The target is acylphosphatase from Legionella pneumophila.

Target sequence: MSNDLCMRCYISGRVQGVSYRASAQKMAKQLMITGWAKNLLDGRVEVFACGKEDKLDEFYIWLQQGPLNARVDVCTRENLPWEDYITFDVL

Starting binder sequence: MFDVIVRNLDNLARYLRRRPSPSETVLRIAEINIRRAESALESGDGSPSDRRRLRSKLRRVRRRFRRARRAAARRARRR

The predicted pose of the binder on its target:
């Protein structure tokens, strides 16, 4: 049985202005992942994702690639205890 | 750059070892990164050490990708 947990990811590269957050939201919804994605002032995207462990692993693979126009240079992951979210929001 | 391609191949190899029947999304991402690695090696850029590292990771991902694709094909033939 999978454990429900969260992960925090920081994504660097050409990841703002390329529909990264919107694409992440679409992928998260397909994987039944909740949480959010937001642009940081330093040019990174921050993602907080909650769901089943195997789905978070798949989402992490996707986050390292991103949408077609993105270039992901760094994608970090820290696992965290589960938190309740209803949807996956673009902030 | 070689480091980004190697990182992606490493993560894919580990994922595919655990998940022999990955989703179509993961298979597509694996194919993209295999093609990027092949293109980088064809360009002739990079040090011999960097190129050796990339070839090693590429070989591992290719092997696991072919296995996963065969498994997907077998499932598609069943009802």
């Amino acid at each position: 049985m999978s454990n429900d947990l969260c992960m925090r990811c920081y994504i660097s590269g050409r990841v703002q202005g390329v529909s990264y957050r919107a694409s992440a939201q679409k992928m998260a919804k397909q994987l039944m992942i909740t949480g959010w994605a937001k642009n940081l002032l330093d040019g990174r995207v921050e993602v907080f994702a909650c769901g089943k462990e195997d789905k978070l692993d798949e989402f992490y693979i996707w986050l390292q690639q991103g949408p077609l126009n993105a270039r992901v240079d760094v994608c970090t992951r820290e696992n965290l205890p589960w938190e309740d979210y209803i949807t996956f929001d673009v902030l | 750059m070689f480091d980004v391609i190697v990182r992606n191949l490493d993560n894919l190899a580990r994922y595919l070892r655990r998940r022999p029947s990955p989703s179509e999304t993961v298979l597509r991402i694996a194919e993209i990164n295999i093609r990027r690695a092949e293109s980088a090696l064809e360009s002739g850029d990079g040090s011999p050490s960097d190129r050796r590292r990339l070839r090693s990771k590429l070989r591992r991902v290719r092997r696991r990708f072919r296995r996963a694709r065969r498994a997907a094909a077998r499932r598609a033939r069943r009802r």

All structures and binding outcomes here were computed, with no affinity measurement to back them.

Trial 1 made the mutation V26T in helix 2 of the binder, where the valine lay against target E58. The change was predicted to diminish binding greatly, and the starting design remained the incumbent, the best design so far. T26 formed a hydrogen bond to E58, but threonine trades a methyl group for a hydroxyl, and the lost nonpolar surface probably mattered more.

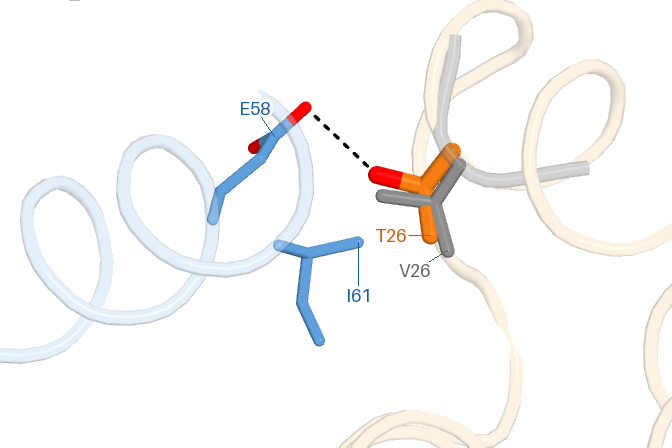
V26T beside target E58 and I61, with the old side chain in gray, the new one in orange and target residues in blue. These views use one predicted model apiece and draw its polar contacts as dashes; the text goes by what most predictions agree on, which may be fewer bonds.

Trial 2 tested R18K in binder helix 1, where the arginine formed a salt bridge with target D57. Predicted binding was essentially unchanged, and R18 stayed. The lysine made the same bridge, suggesting that either positive side chain could serve this acidic spot.

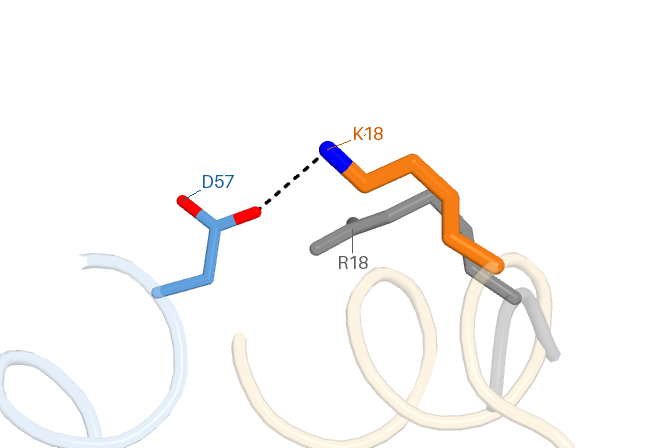
R18K next to target D57.

In trial 3, S23R replaced a serine in the loop between the binder's helices that hydrogen-bonded to target E58. The variant was a far poorer predicted binder and was dropped. R23 formed a salt bridge with E58 but also brought its positive charge close to target K55. Repulsion may have contributed, as may the loss of a small side chain just ahead of helix 2.

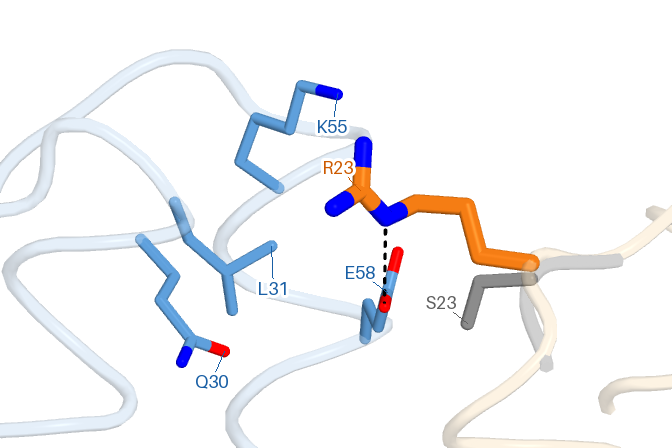
S23R with target Q30, L31, K55 and E58.

Trial 4 introduced L12Y in helix 1, where the leucine rested on target I61. This was expected to reduce affinity sharply and was not kept. Y12 still met I61, and binder V26 now reached it too, but binder R7 lost its hydrogen bond to the backbone of target D73, and binder T25 lost its packing against target M27. The larger ring may have shifted how the binder sat.

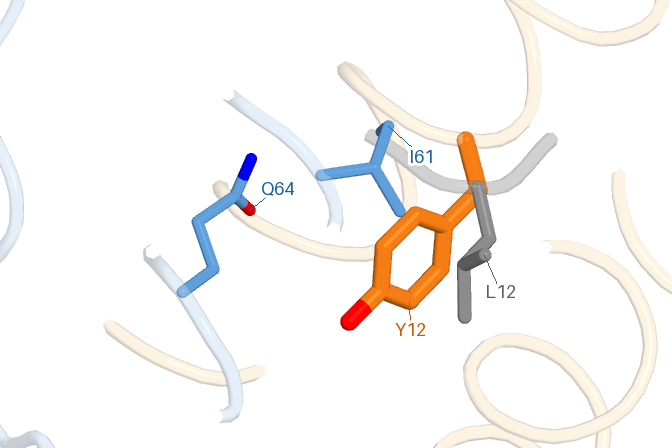
L12Y beside target I61 and Q64.

Trial 5 made Y15A, removing a helix 1 ring that lay across target D57, E58 and I61. The mutation was predicted to impair binding severely, so the tyrosine stayed. The variant could not be placed reliably on the target, leaving its contacts unknown. Alanine presumably left bare much of the surface the ring had covered.

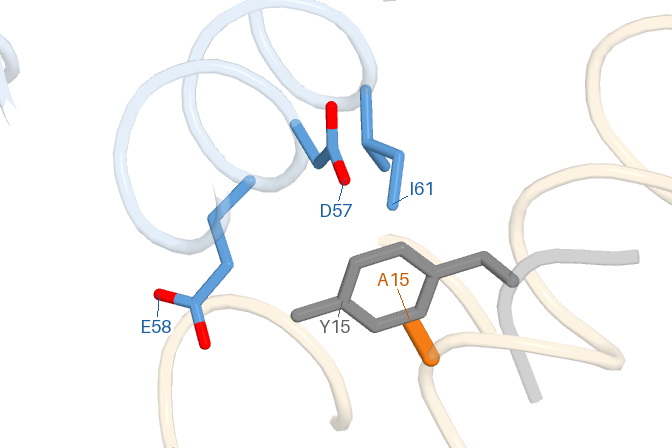
Y15A with target D57, E58 and I61.

Trial 6 tested N8K in helix 1, where the asparagine only grazed target Q64 and Q65. It was predicted to boost binding, and the variant became the incumbent. K8 donated a hydrogen bond to the backbone of target V72. Elsewhere, binder R19 gained a salt bridge with target D57, and binder V26 settled against target I61. Lysine's length probably let it reach a backbone carbonyl that asparagine could not.

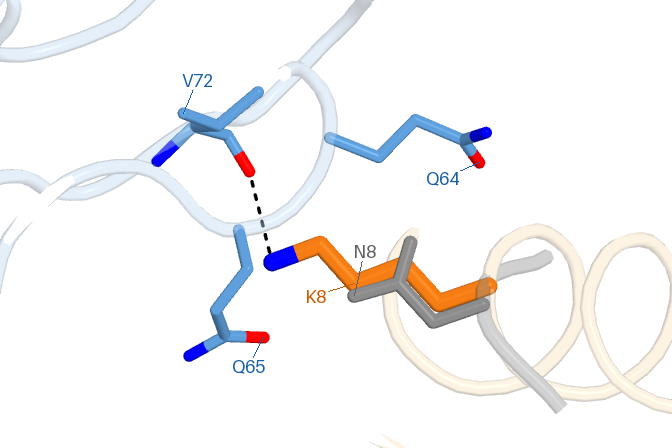
N8K near target Q64, Q65 and V72.

Trial 7 added V4H to the N8K incumbent, changing a valine early in helix 1 that sat against target D73. The result was a poorer predicted binder, and V4 was retained. The histidine made only glancing contact with D73, so its flat, polar ring apparently fitted less closely than the compact valine.

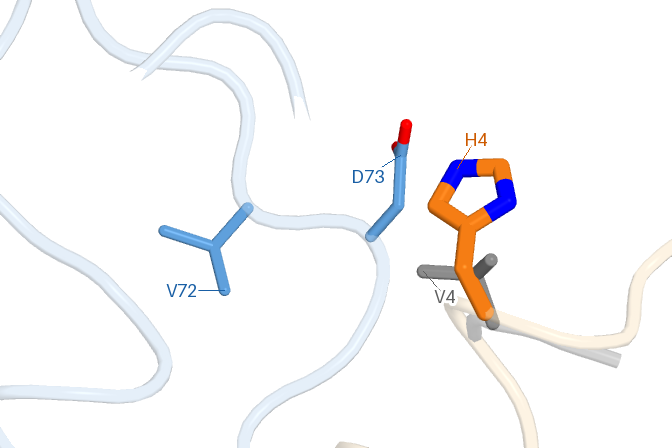
V4H beside target V72 and D73.

In trial 8, V26A shortened the helix 2 valine, which in the incumbent touched both target E58 and I61. A large drop in affinity was expected, and the mutation was discarded. A26 had no lasting contact with the target, although binder R19 picked up a hydrogen bond to the backbone of target D54. Together with V26T, this suggested that the site needed both valine's bulk and its nonpolar character.

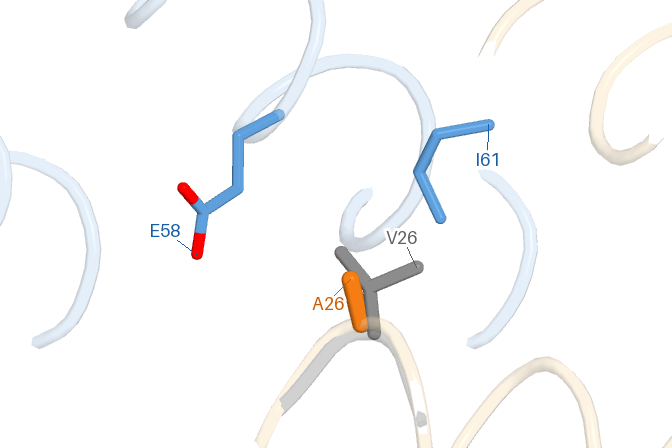
V26A with target E58 and I61.

Trial 9 reversed a charge in helix 1 with R7D. The arginine had bonded to the backbone of target D73 in the starting design but held no consistent contact in the incumbent. Predicted affinity stayed about level, and R7 remained. D7 just brushed target Q64, and binder R19 lost its salt bridge with target D57. Neither side chain seemed important in this design.

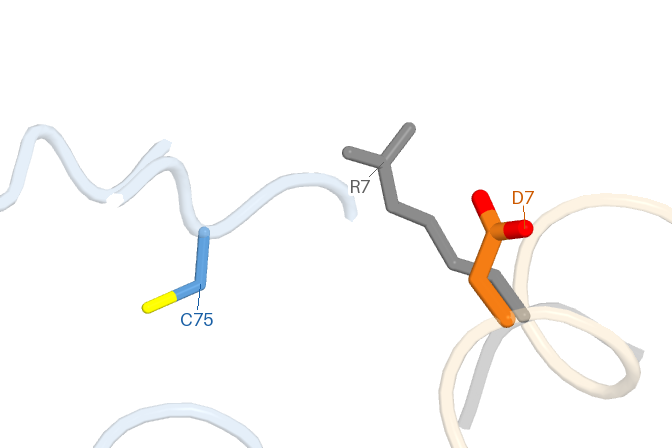
R7D near target C75.

Trial 10 tried S23N at the loop serine that hydrogen-bonded to target E58. The swap was predicted to diminish binding strongly and was set aside. N23 also bonded to E58, so the contacts did not explain the loss. Since arginine had fared badly as well, serine's small size may have been what suited this spot.

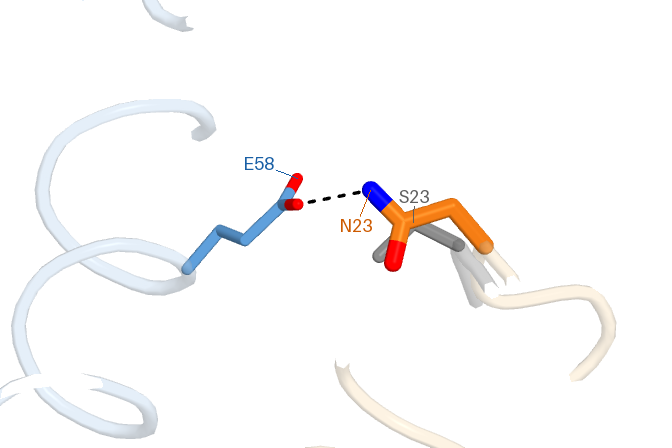
S23N next to target E58.

Trial 11 made R19V in the binder's loop, replacing an arginine that formed a salt bridge with target D57. The variant was about as good a predicted binder as the incumbent, which stayed in place. V19 did not stay in touch with the target. The bridge therefore seemed to add little, perhaps because exposed charges are well solvated by water anyway.

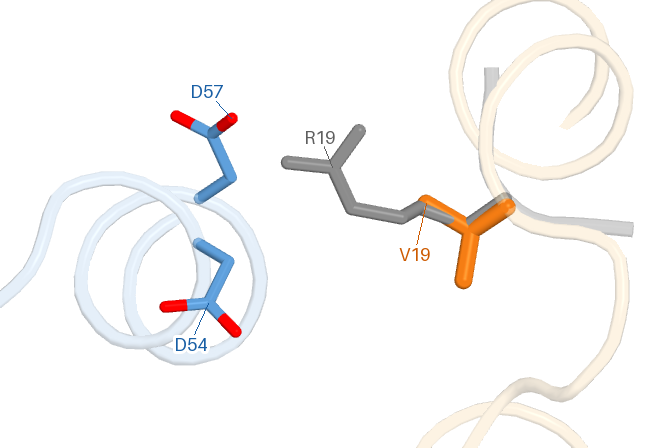
R19V with target D54 and D57.

In trial 12, L12A trimmed the helix 1 leucine that contacted target I61. This was predicted to impair binding heavily, and L12 was kept. No dependable binding arrangement emerged for the variant. With both alanine and tyrosine faring poorly, I61 appeared to need a medium-sized aliphatic partner here.

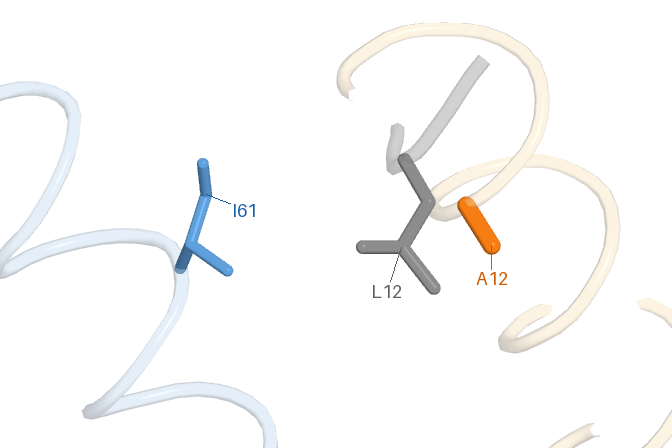
L12A beside target I61.

Trial 13 tested I29L in helix 2, where the isoleucine nestled against target I61, W62 and Q65. The mutation was expected to reduce affinity substantially and was not carried forward. L29 touched the same residues, but binder V26 lost its contact with I61. Leucine branches one carbon farther from the backbone, which may have been enough to disturb a close fit.

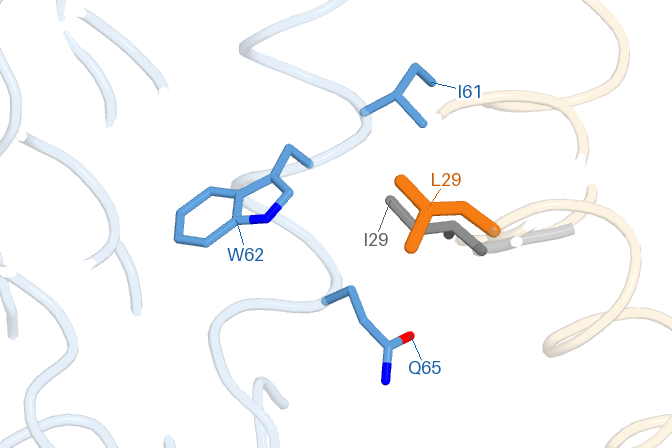
I29L with target I61, W62 and Q65.

Trial 14 introduced N11S in helix 1, where the asparagine both leaned on target Q64 and hydrogen-bonded to it. The variant was a better predicted binder and became the incumbent, now carrying N8K and N11S. S11 kept a hydrogen bond to Q64 without the packing. The contacts gave no clear reason for the gain, though a smaller side chain may have eased crowding.

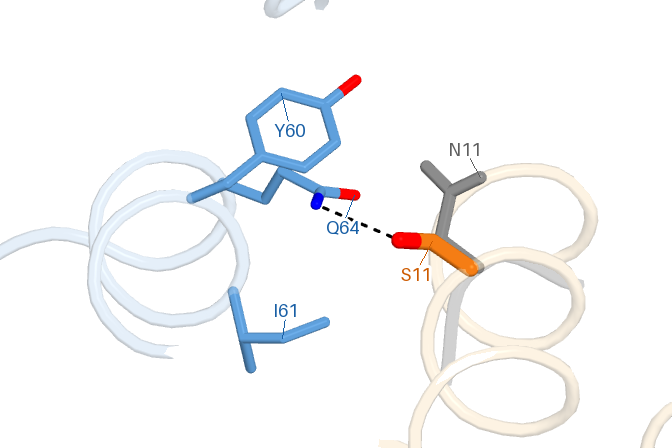
N11S near target Y60, I61 and Q64.

Trial 15 applied S23N to the new incumbent, whose loop serine still hydrogen-bonded to target E58. As before, the mutation was predicted to impair binding greatly, and it was dropped. N23 bonded to E58 and this time also pressed against it. The added contact did not help, consistent with a preference for a small residue.

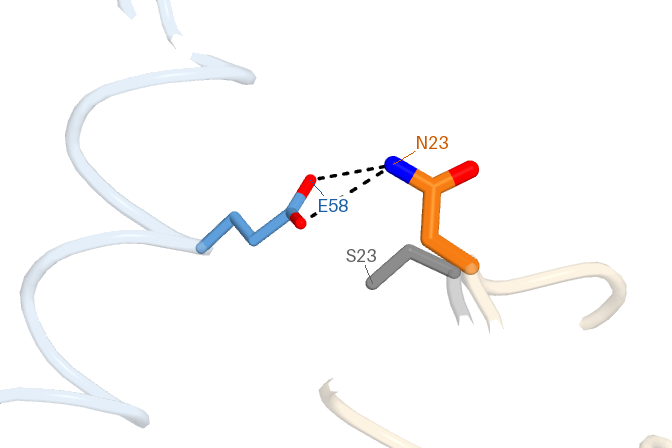
S23N beside target E58 in the binder carrying N8K and N11S.

Trial 16 made K8S in helix 1, where the lysine now hydrogen-bonded to the backbones of target Q64 and V72. Serine was expected to reduce affinity by a wide margin, so K8 stayed. S8 only skimmed Q64, and binder V26 again lost contact with target I61. Like the original asparagine, serine was probably too short to reach those carbonyls.

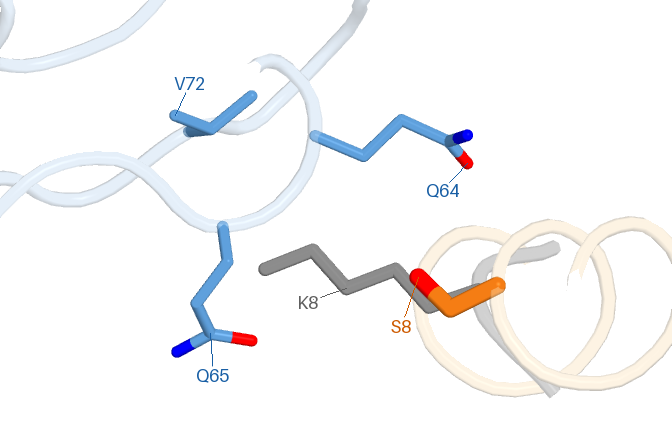
K8S with target Q64, Q65 and V72.

In trial 17, I29F put an aromatic ring in place of the helix 2 isoleucine that met target I61, W62 and Q65. This gave a much poorer predicted binder and was discarded. F29 kept the same partners, so the contacts alone did not account for the result. Leucine and phenylalanine are both hydrophobic, which suggested that isoleucine's particular shape mattered.

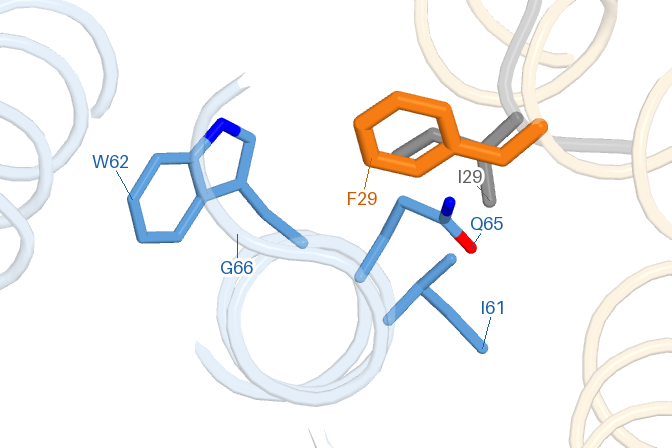
I29F among target I61, W62, Q65 and G66.

Trial 18 tested R19Y in the loop, where the arginine lay against target D54 and formed a salt bridge with target D57. The mutation was predicted to improve binding and joined N8K and N11S in the incumbent. Y19 rested on both aspartates and hydrogen-bonded to D57, while binder R18 gained a salt bridge with target E53. As valine had made little difference here, the gain likely came from the ring's broad contact and its hydroxyl, or from R18's new partner, rather than simply from removing a charge.

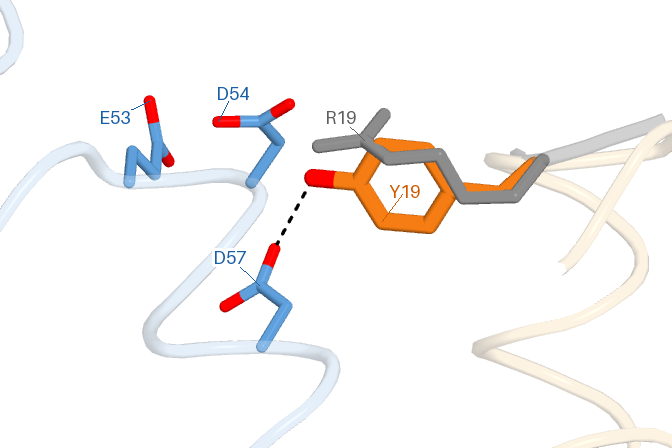
R19Y with target E53, D54 and D57.

Trial 19 made T25N in helix 2, where the threonine only lightly touched target M27, E58 and W62. Predicted binding hardly moved, and the incumbent stood. N25 was just as loosely engaged with the same residues, suggesting a peripheral position that accepted either small polar side chain.

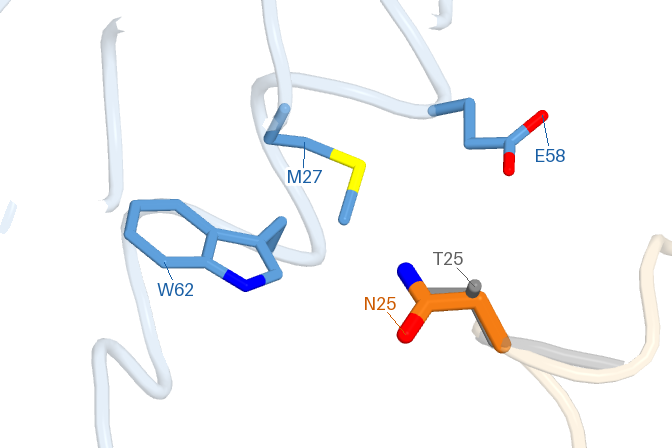
T25N near target M27, E58 and W62.

The best design overall was the one from trial 18, carrying N8K, N11S and R19Y. It was a far better predicted binder than the starting design, and its interface was modelled with confidence.

Final binder sequence: MFDVIVRKLDSLARYLRRYPSPSETVLRIAEINIRRAESALESGDGSPSDRRRLRSKLRRVRRRFRRARRAAARRARRR

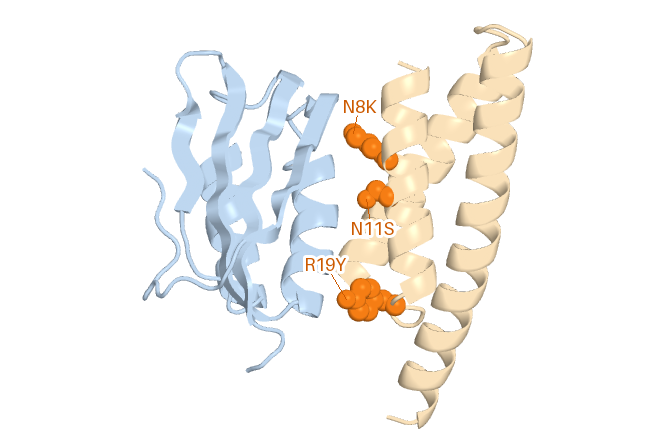
The whole final complex, with the target in pale blue, the binder in pale orange and the side chains that differ from the start as orange spheres.

The predictions favored a closely fitted hydrophobic group around target I61, made of binder L12, Y15, V26 and I29. Position 12 needed a medium aliphatic side chain, 15 a broad ring that also covered target D57 and E58, 26 a compact nonpolar one, and 29 isoleucine's shape against target W62 and Q65. Every substitution tried in this group carried a large predicted cost.

Around that core, the predictions favored a long, positive donor at binder position 8 to reach the backbone of target V72, and serines at 11 and 23 to bond with target Q64 and E58. Valine was preferred to histidine at 4, against target D73. The acidic patch of target E53, D54 and D57 suited a tyrosine at binder position 19 and a positive residue at 18. Binder positions 7 and 25 tolerated the swaps tried, and binder N33, which hydrogen-bonded to target Q65, was never varied.

The changes to avoid, by these predictions, were shrinking, enlarging or reshaping the core side chains, adding polarity at 26, shortening K8, and putting a larger residue at 23, where arginine also came near target K55. A new hydrogen bond or salt bridge to target E58 did not make up for losing the valine or serine that sat against it.